Designing a minibinder for urease subunit gamma

A phenylalanine sits among methionines, leucines and charged residues on a helix of our target, the gamma subunit of bacterial urease. What should a binder offer such a surface?

Target sequence: MILNPIEKEKLFLFMAGELAKQRKEKGLKLNYPEAAAILSCFILEGAREGKSVATLMKEGKHVLTADDVMEGIPEMLDHIQVEATFPDGTKLVTIHDPIQ

Starting binder, 93 residues: NPFSPKVKKRIKRLLDEMKEVAVDLAFKTDDKKIVFGFVDIIMDGGSILEQGPSSPKDIKALRERKELLKALKKDHPRAAELYEELKKVVENN

Folding the sequences together gives this model.
């Protein structure tokens, strides 16, 4: 099976997101790549489910709180940008200040 | 972050290749522990790159995966090479 670069990135994000979710469930404060992976997976899954870009941008701000992450992460992750495939095409989703 | 811009670029390129290798590894081995262990190394490396090493524990965790390294050498030699190279870059800088 040959995957293009976008497909490889999505598979990596899935694996990283699952690991990060397990750590969050254990009560660990997430580091930068863990938080980014969870937010990215939320966007990718939501797009696959048929949620609109507007819905993902609104809901994405409620996926992680400042208490879920290590100190400084909300400021470091001032936006997250993911290219996602929707039923009507591929679109770039940007969520500003996703961790509150 | 104590790493120079040159070292950060080196670490980032290593991590980018390791991400592609992790996908390849996931399709080539039945052992999920090996796959998620390698993904965990990549995530630890990413944390060190973005936040810097926060304690000796971060560096020690990267070093202590000897059983994973043995398994990688058997199942995916390139993954093992990348892991060892990441350790060297982090330890030497």
């Amino acid at each position: 099976m040959i995957l293009n670069p976008i497909e490889k990135e999505k598979l990596f994000l899935f694996m990283a997101g699952e690991l990060a979710k397990q750590r969050k469930e254990k009560g660990l404060k997430l580091n930068y790549p863990e938080a980014a992976a969870i937010l990215s997976c939320f966007i990718l899954e939501g797009a696959r489910e048929g949620k609109s870009v507007a819905t993902l941008m609104k809901e994405g701000k409620h996926v992680l709180t400042a208490d879920d992450v290590m100190e400084g992460i909300p400021e470091m992750l001032d936006h997250i940008q993911v290219e996602a495939t929707f039923p009507d095409g591929t679109k770039l989703v940007t969520i500003h200040d996703p961790i509150q | 972050n104590p790493f120079s811009p040159k070292v950060k670029k080196r670490i980032k390129r290593l991590l980018d290749e390791m991400k592609e290798v992790a996908v390849d590894l996931a399709f080539k081995t039945d052992d999920k522990k090996i796959v998620f262990g390698f993904v965990d190394i990549i995530m630890d490396g990413g944390s060190i790159l973005e936040q810097g090493p926060s304690s000796p524990k971060d560096i020690k965790a990267l070093r202590e995966r000897k059983e994973l390294l043995k398994a990688l050498k058997k199942d995916h030699p390139r993954a093992a090479e990348l892991y060892e190279e990441l350790k060297k870059v982090v330890e030497n800088n």

All structures here are computed, and each change in binding reflects how a structure prediction model rates the interface, not a measurement. Every swap is made in the binder, on the running best. That is initially the starting design, which has no reliable docked position.

What does E20D/D44Y do in trial 1? Prediction: binding is essentially unchanged. Shortening an acid on binder helix 1 and replacing another with a ring on helix 2 leaves the placement uncertain. Neither swap is kept.

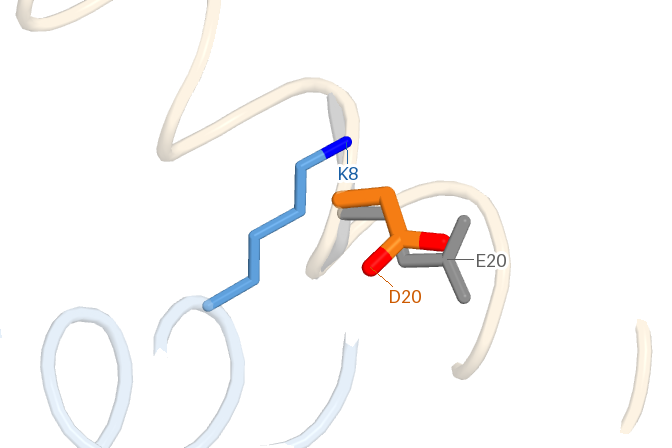
E20D near target Lys8, with the old side chain gray, the new one orange and target residues blue. These views use one predicted model apiece and draw its polar contacts as dashes; only those that persist from model to model count as bonds in the text.

How does I42N fare in trial 2? Prediction: it is inferior by the score, and is dropped. A polar amide replaces a hydrophobic side chain on binder helix 2, possibly costing nonpolar surface, but neither version docks clearly enough to tell.

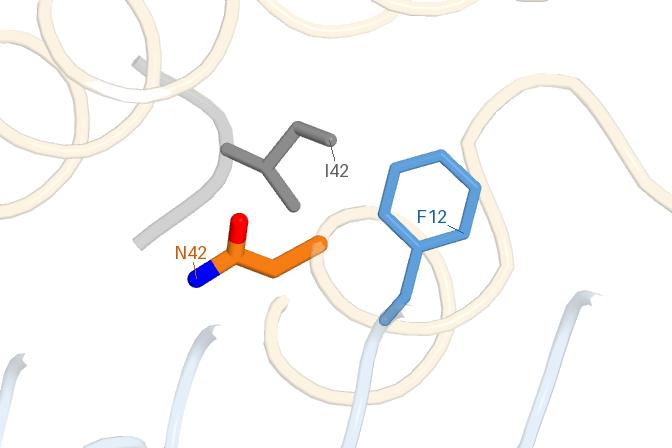
I42N beside target Phe12.

What about Q51Y, in a binder loop, for trial 3? Prediction: binding stays about the same. The tyrosine rests against target Met76, where the glutamine had no dependable placement, yet this contact brings no advantage. The starting design remains.

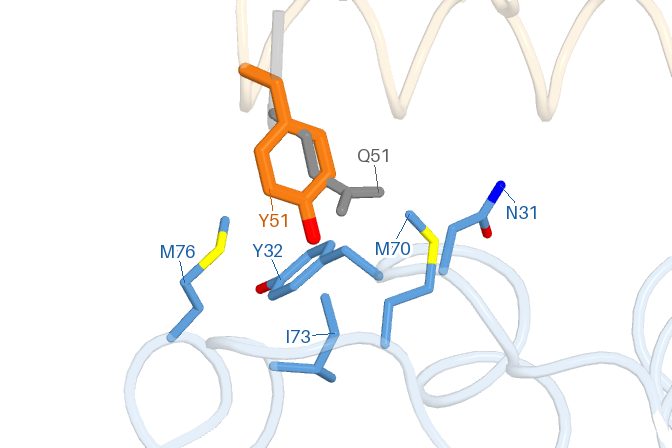
Q51Y with target Asn31, Tyr32 and Met76.

Where does D40T/M43E take us in trial 4? Prediction: to a poorer binder. Helix 2 of the binder loses one acid and gains another in place of a flexible hydrophobe. With docking still unresolved, contacts offer no explanation, and both swaps are discarded.

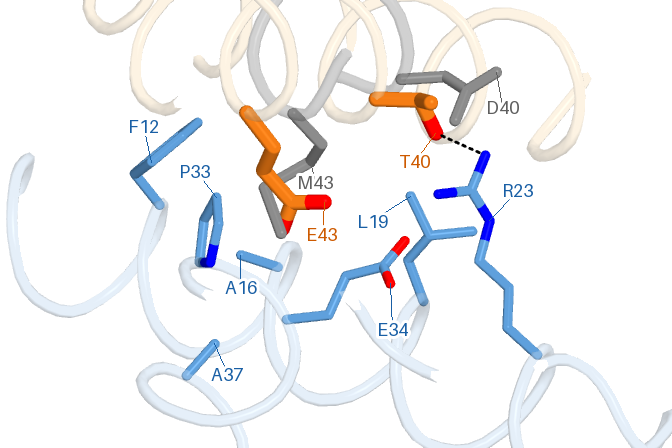
D40T/M43E with target Phe12, Leu19, Arg23 and Glu34.

What comes of G46F/E50K in trial 5? Prediction: binding is improved, and a defined complex emerges. On binder helix 2, Phe46 lies against target Pro33, and Lys50 against target Tyr32 and Met76. An aromatic ring suits proline's nonpolar face, and lysine's long stem can pack too, though either swap could be responsible. Both enter the running best.

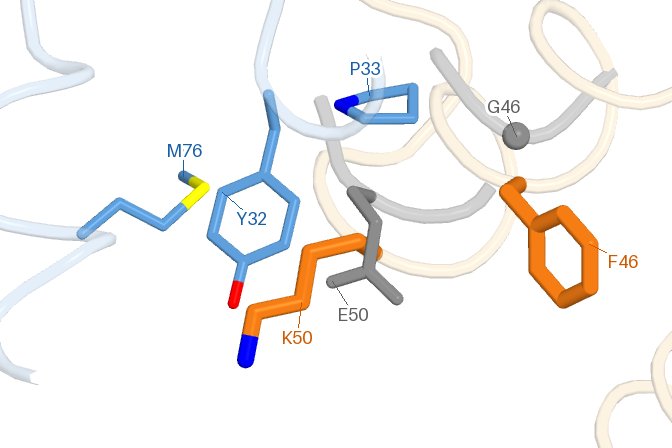
G46F/E50K with target Tyr32, Pro33 and Met76.

What follows from K19Y/D40A/S47K in trial 6? Prediction: binding is reduced. Binder Tyr19 still touches target Glu9 and Phe12 but cannot keep the lysine's salt bridge to Glu9. Binder Ala40 retains target Leu19 while losing the bridge to Arg23. Binder Lys47 adds target Asn31 to the serine's contact with Pro33. New bridges, from binder Glu20 to target Lys8 and binder Asp44 to target Arg23, apparently fail to compensate. Nothing is carried forward.

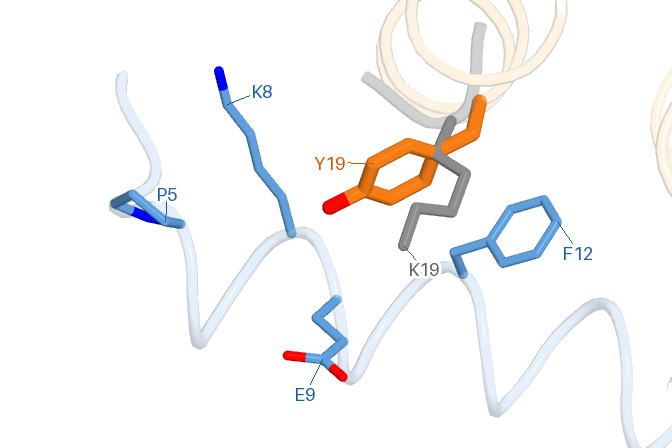
K19Y with target Glu9 and Phe12.

And K19I/F36M/D40F in trial 7? Prediction: this is a far poorer binder, with no trustworthy docking, and is set aside. Hydrophobes replace the binder's partners for target Glu9 and Arg23, and the ring against target Met15 goes too. The lost charge pairs may matter, but the three swaps cannot be separated.

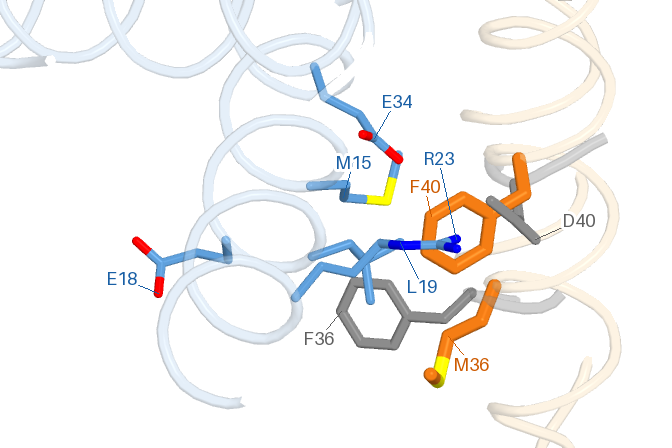
F36M/D40F with target Met15, Leu19 and Arg23.

How does F36W/V39I compare in trial 8? Prediction: it is expected to hurt. Binder Phe36 had touched target Met15, while binder Val39 nestled among target Phe12, Met15 and Ala16. With both enlarged, the placement becomes uncertain, perhaps through crowding. The running best stands.

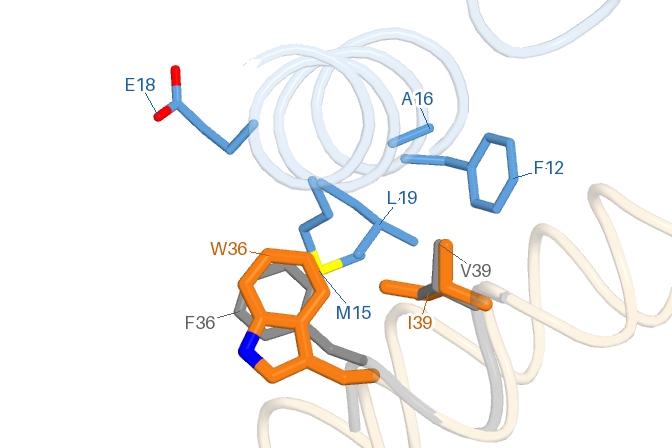
F36W/V39I with target Phe12, Met15 and Ala16.

What does A26E/F36Y/H76S bring in trial 9? Prediction: it is superior by the score, and all three swaps are kept. Binder Glu26 packs against target Met15, which the alanine only grazed, and binder Tyr36 preserves the ring contact there. Binder position 76, in a loop, makes no lasting contact either way. Binder Phe27 also gains target Leu3, and binder Ser47 gains target Asn31. Fuller packing plausibly explains the result.

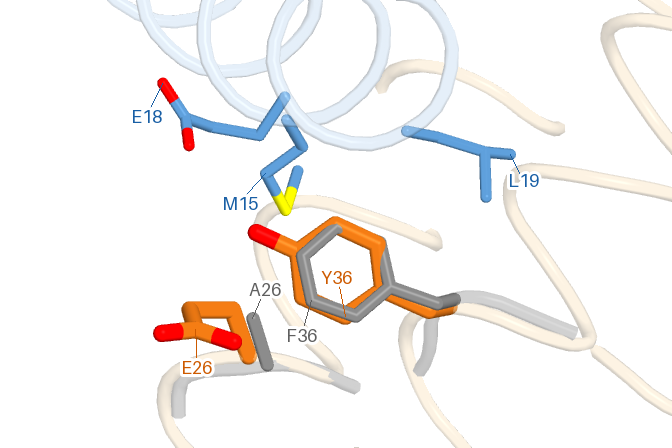
A26E/F36Y with target Met15, Glu18 and Leu19.

What happens with E20K/D40L/K50R in trial 10? Prediction: binding is sharply reduced, and the docking is no longer dependable. Binder position 20 turns positive near target Lys8, leucine cannot bridge to target Arg23, and a broader group replaces the lysine against target Tyr32 and Met76. Any of these could contribute, and none is kept.

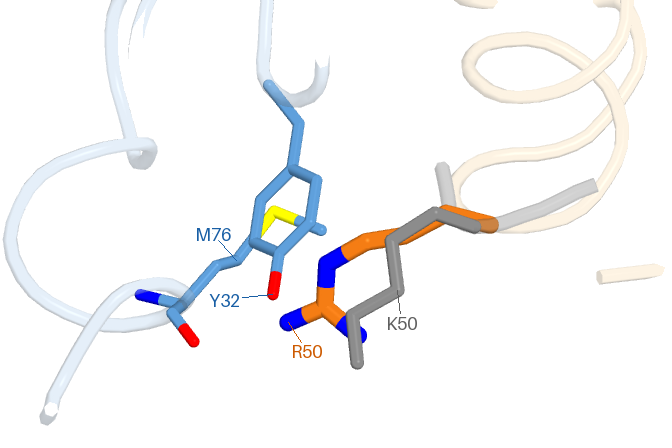
K50R with target Tyr32 and Met76, the variant laid onto the earlier design's pose.

What of E20T/F27L/M43R in trial 11? Prediction: it is far inferior by the score, and is dropped. Binder Glu20 had only brushed target Lys8, but binder Phe27 covered target Leu3 and Leu11, and binder Met43 touched target Phe12, Ala16, Pro33 and Glu34. A charge in that largely nonpolar spot may be costly, though the variant has no firm placement to show it.

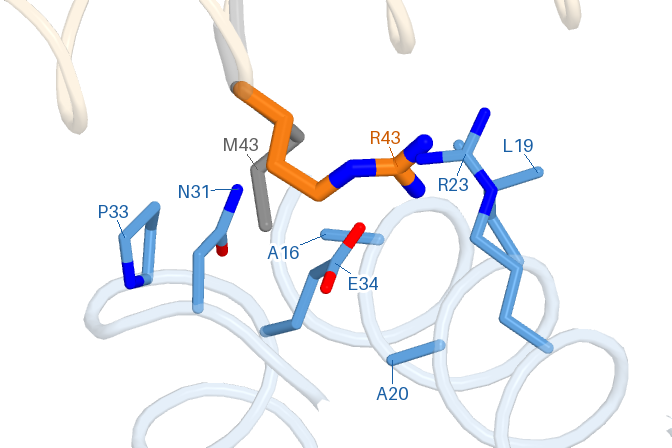
M43R with target Ala16, Pro33 and Glu34, the variant laid onto the earlier design's pose.

How does D24L/F27V/Y36G do in trial 12? Prediction: it is expected to hurt badly, and no clear docking survives. Binder Asp24 had no persistent contact, so suspicion falls on removing the two rings, one from target Leu3 and Leu11, the other from target Met15. The running best is unchanged.

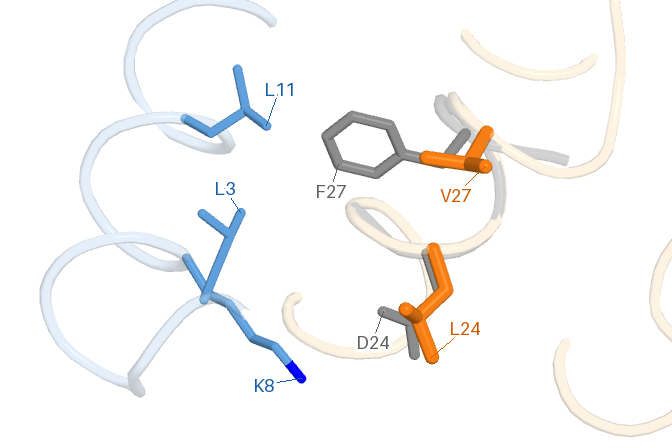
D24L/F27V with target Leu3, Lys8 and Leu11, the variant laid onto the earlier design's pose.

What does Q51G do in trial 13? Prediction: binding is improved, and the swap is kept. The binder's glutamine had leaned on target Met76, which glycine scarcely reaches, but binder Ser54 now meets target Met70. Glycine may let the loop settle differently. Since tyrosine here made little difference in the starting design, direct contact from this position seems dispensable.

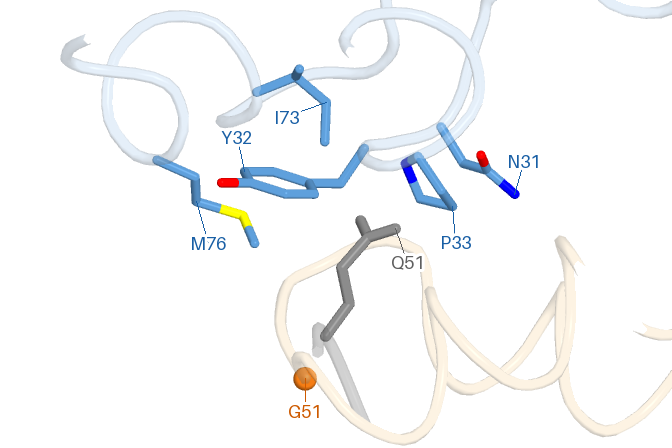
Q51G with target Tyr32, Pro33 and Met76.

Where does L14I/P53K/K73R lead in trial 14? Prediction: to a much poorer binder, which is discarded. Binder positions 14 and 73 stay off the interface, and binder Lys53 loses the proline's faint contacts with target Glu71, Gly72 and Met76. Binder Ser54 leaves target Met70, and binder Asp58 loses its hydrogen bond to target Asn31. Proline's rigidity may have held this stretch in place, though it is not tested alone.

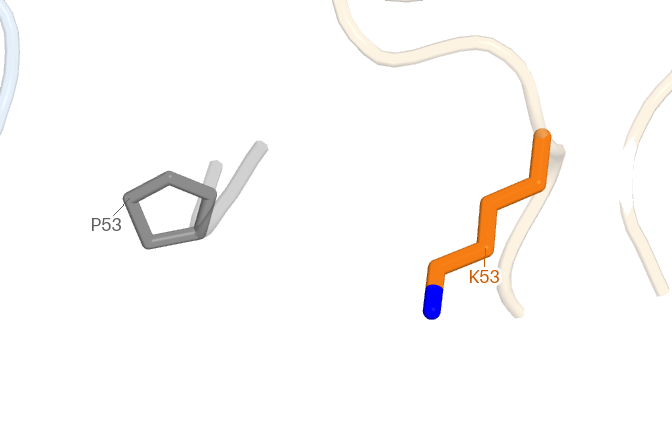
P53K, with the old binder laid onto the new pose and no target residue close enough to draw.

What results from E20M/S47R/K50R in trial 15? Prediction: binding is greatly reduced, and the placement becomes unreliable. The binder loses its acid near target Lys8, while arginines replace its serine against target Asn31 and Pro33 and its lysine against target Tyr32 and Met76. Bulk and neighboring positive charges may fit poorly here. None of the swaps stays.

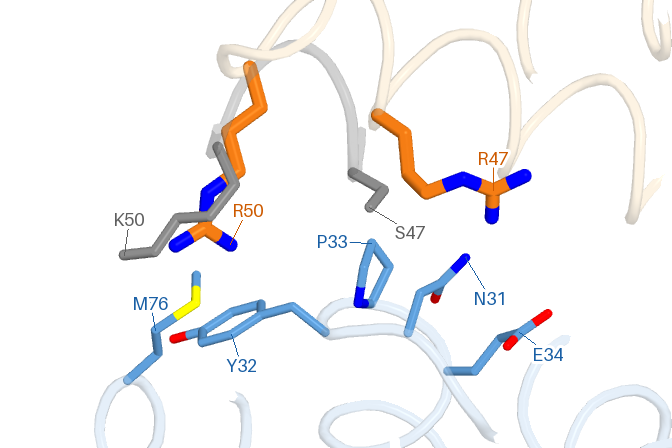
S47R/K50R with target Asn31, Tyr32, Pro33 and Met76.

And E20D/I59Y/L68V in trial 16? Prediction: this is a better binder, and all three swaps are kept. Binder Asp20 only skims target Lys8, as the glutamate did, and binder positions 59 and 68 make no sustained contact before or after. Binder Lys57 newly reaches target Met70, hinting at a shift of helix 3, but the swapped residues' own contacts do not explain the gain.

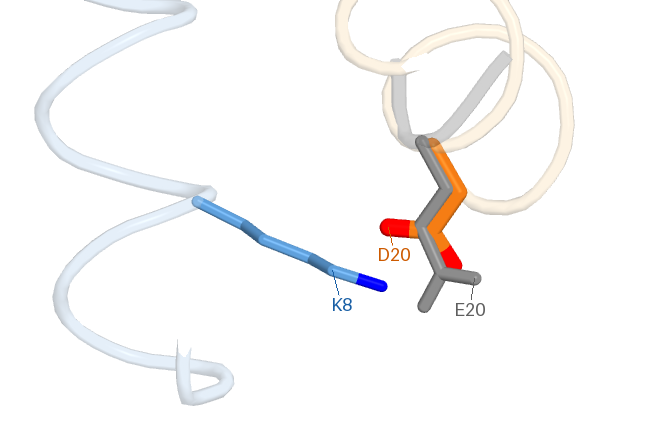
E20D near target Lys8.

This is the best design overall, far superior to the start by the score and with a confidently predicted interface. It carries E20D/A26E/F36Y/G46F/E50K/Q51G/I59Y/L68V/H76S.

Final binder: NPFSPKVKKRIKRLLDEMKDVAVDLEFKTDDKKIVYGFVDIIMDGFSILKGGPSSPKDYKALRERKEVLKALKKDSPRAAELYEELKKVVENN

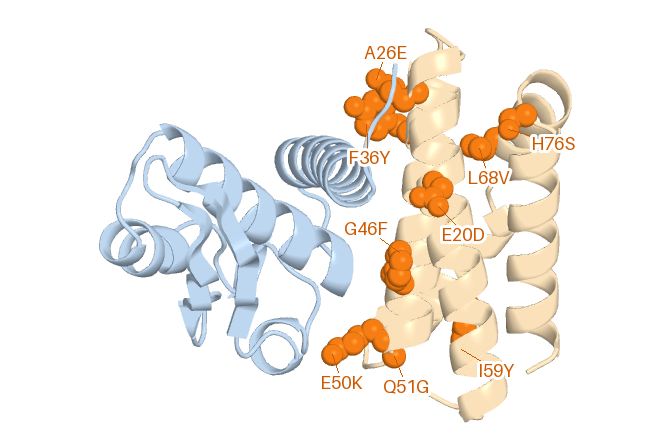
The final complex, with the target pale blue, the binder pale orange and side chains that differ from the start as orange spheres.

So what does this target want? The predictions favor nonpolar cover for target Phe12 and its helix, centered on binder Val23, Val39, Ile42 and Met43. They favor aromatic rings at binder position 27 for target Leu3 and Leu11, at 36 for target Met15, and at 46 for target Pro33. Around these, binder Lys19 and Asp40 pair with target Glu9 and Arg23, binder Glu26 lends its stem to target Met15, and binder Lys50 packs against target Tyr32 and Met76. A small Ser47, a flexible Gly51 and a retained Pro53 suit the binder stretch leading to helix 3, which meets target Met70 and Asn31.

The predictions disfavor removing those salt bridges, shrinking the rings at binder positions 27 and 36, enlarging 36 and 39 together, putting polar or charged groups at 42 or 43, and using long basic side chains at 47 or arginine at 50. Most of these lessons come from combined swaps, so they speak more firmly about patterns than about single residues.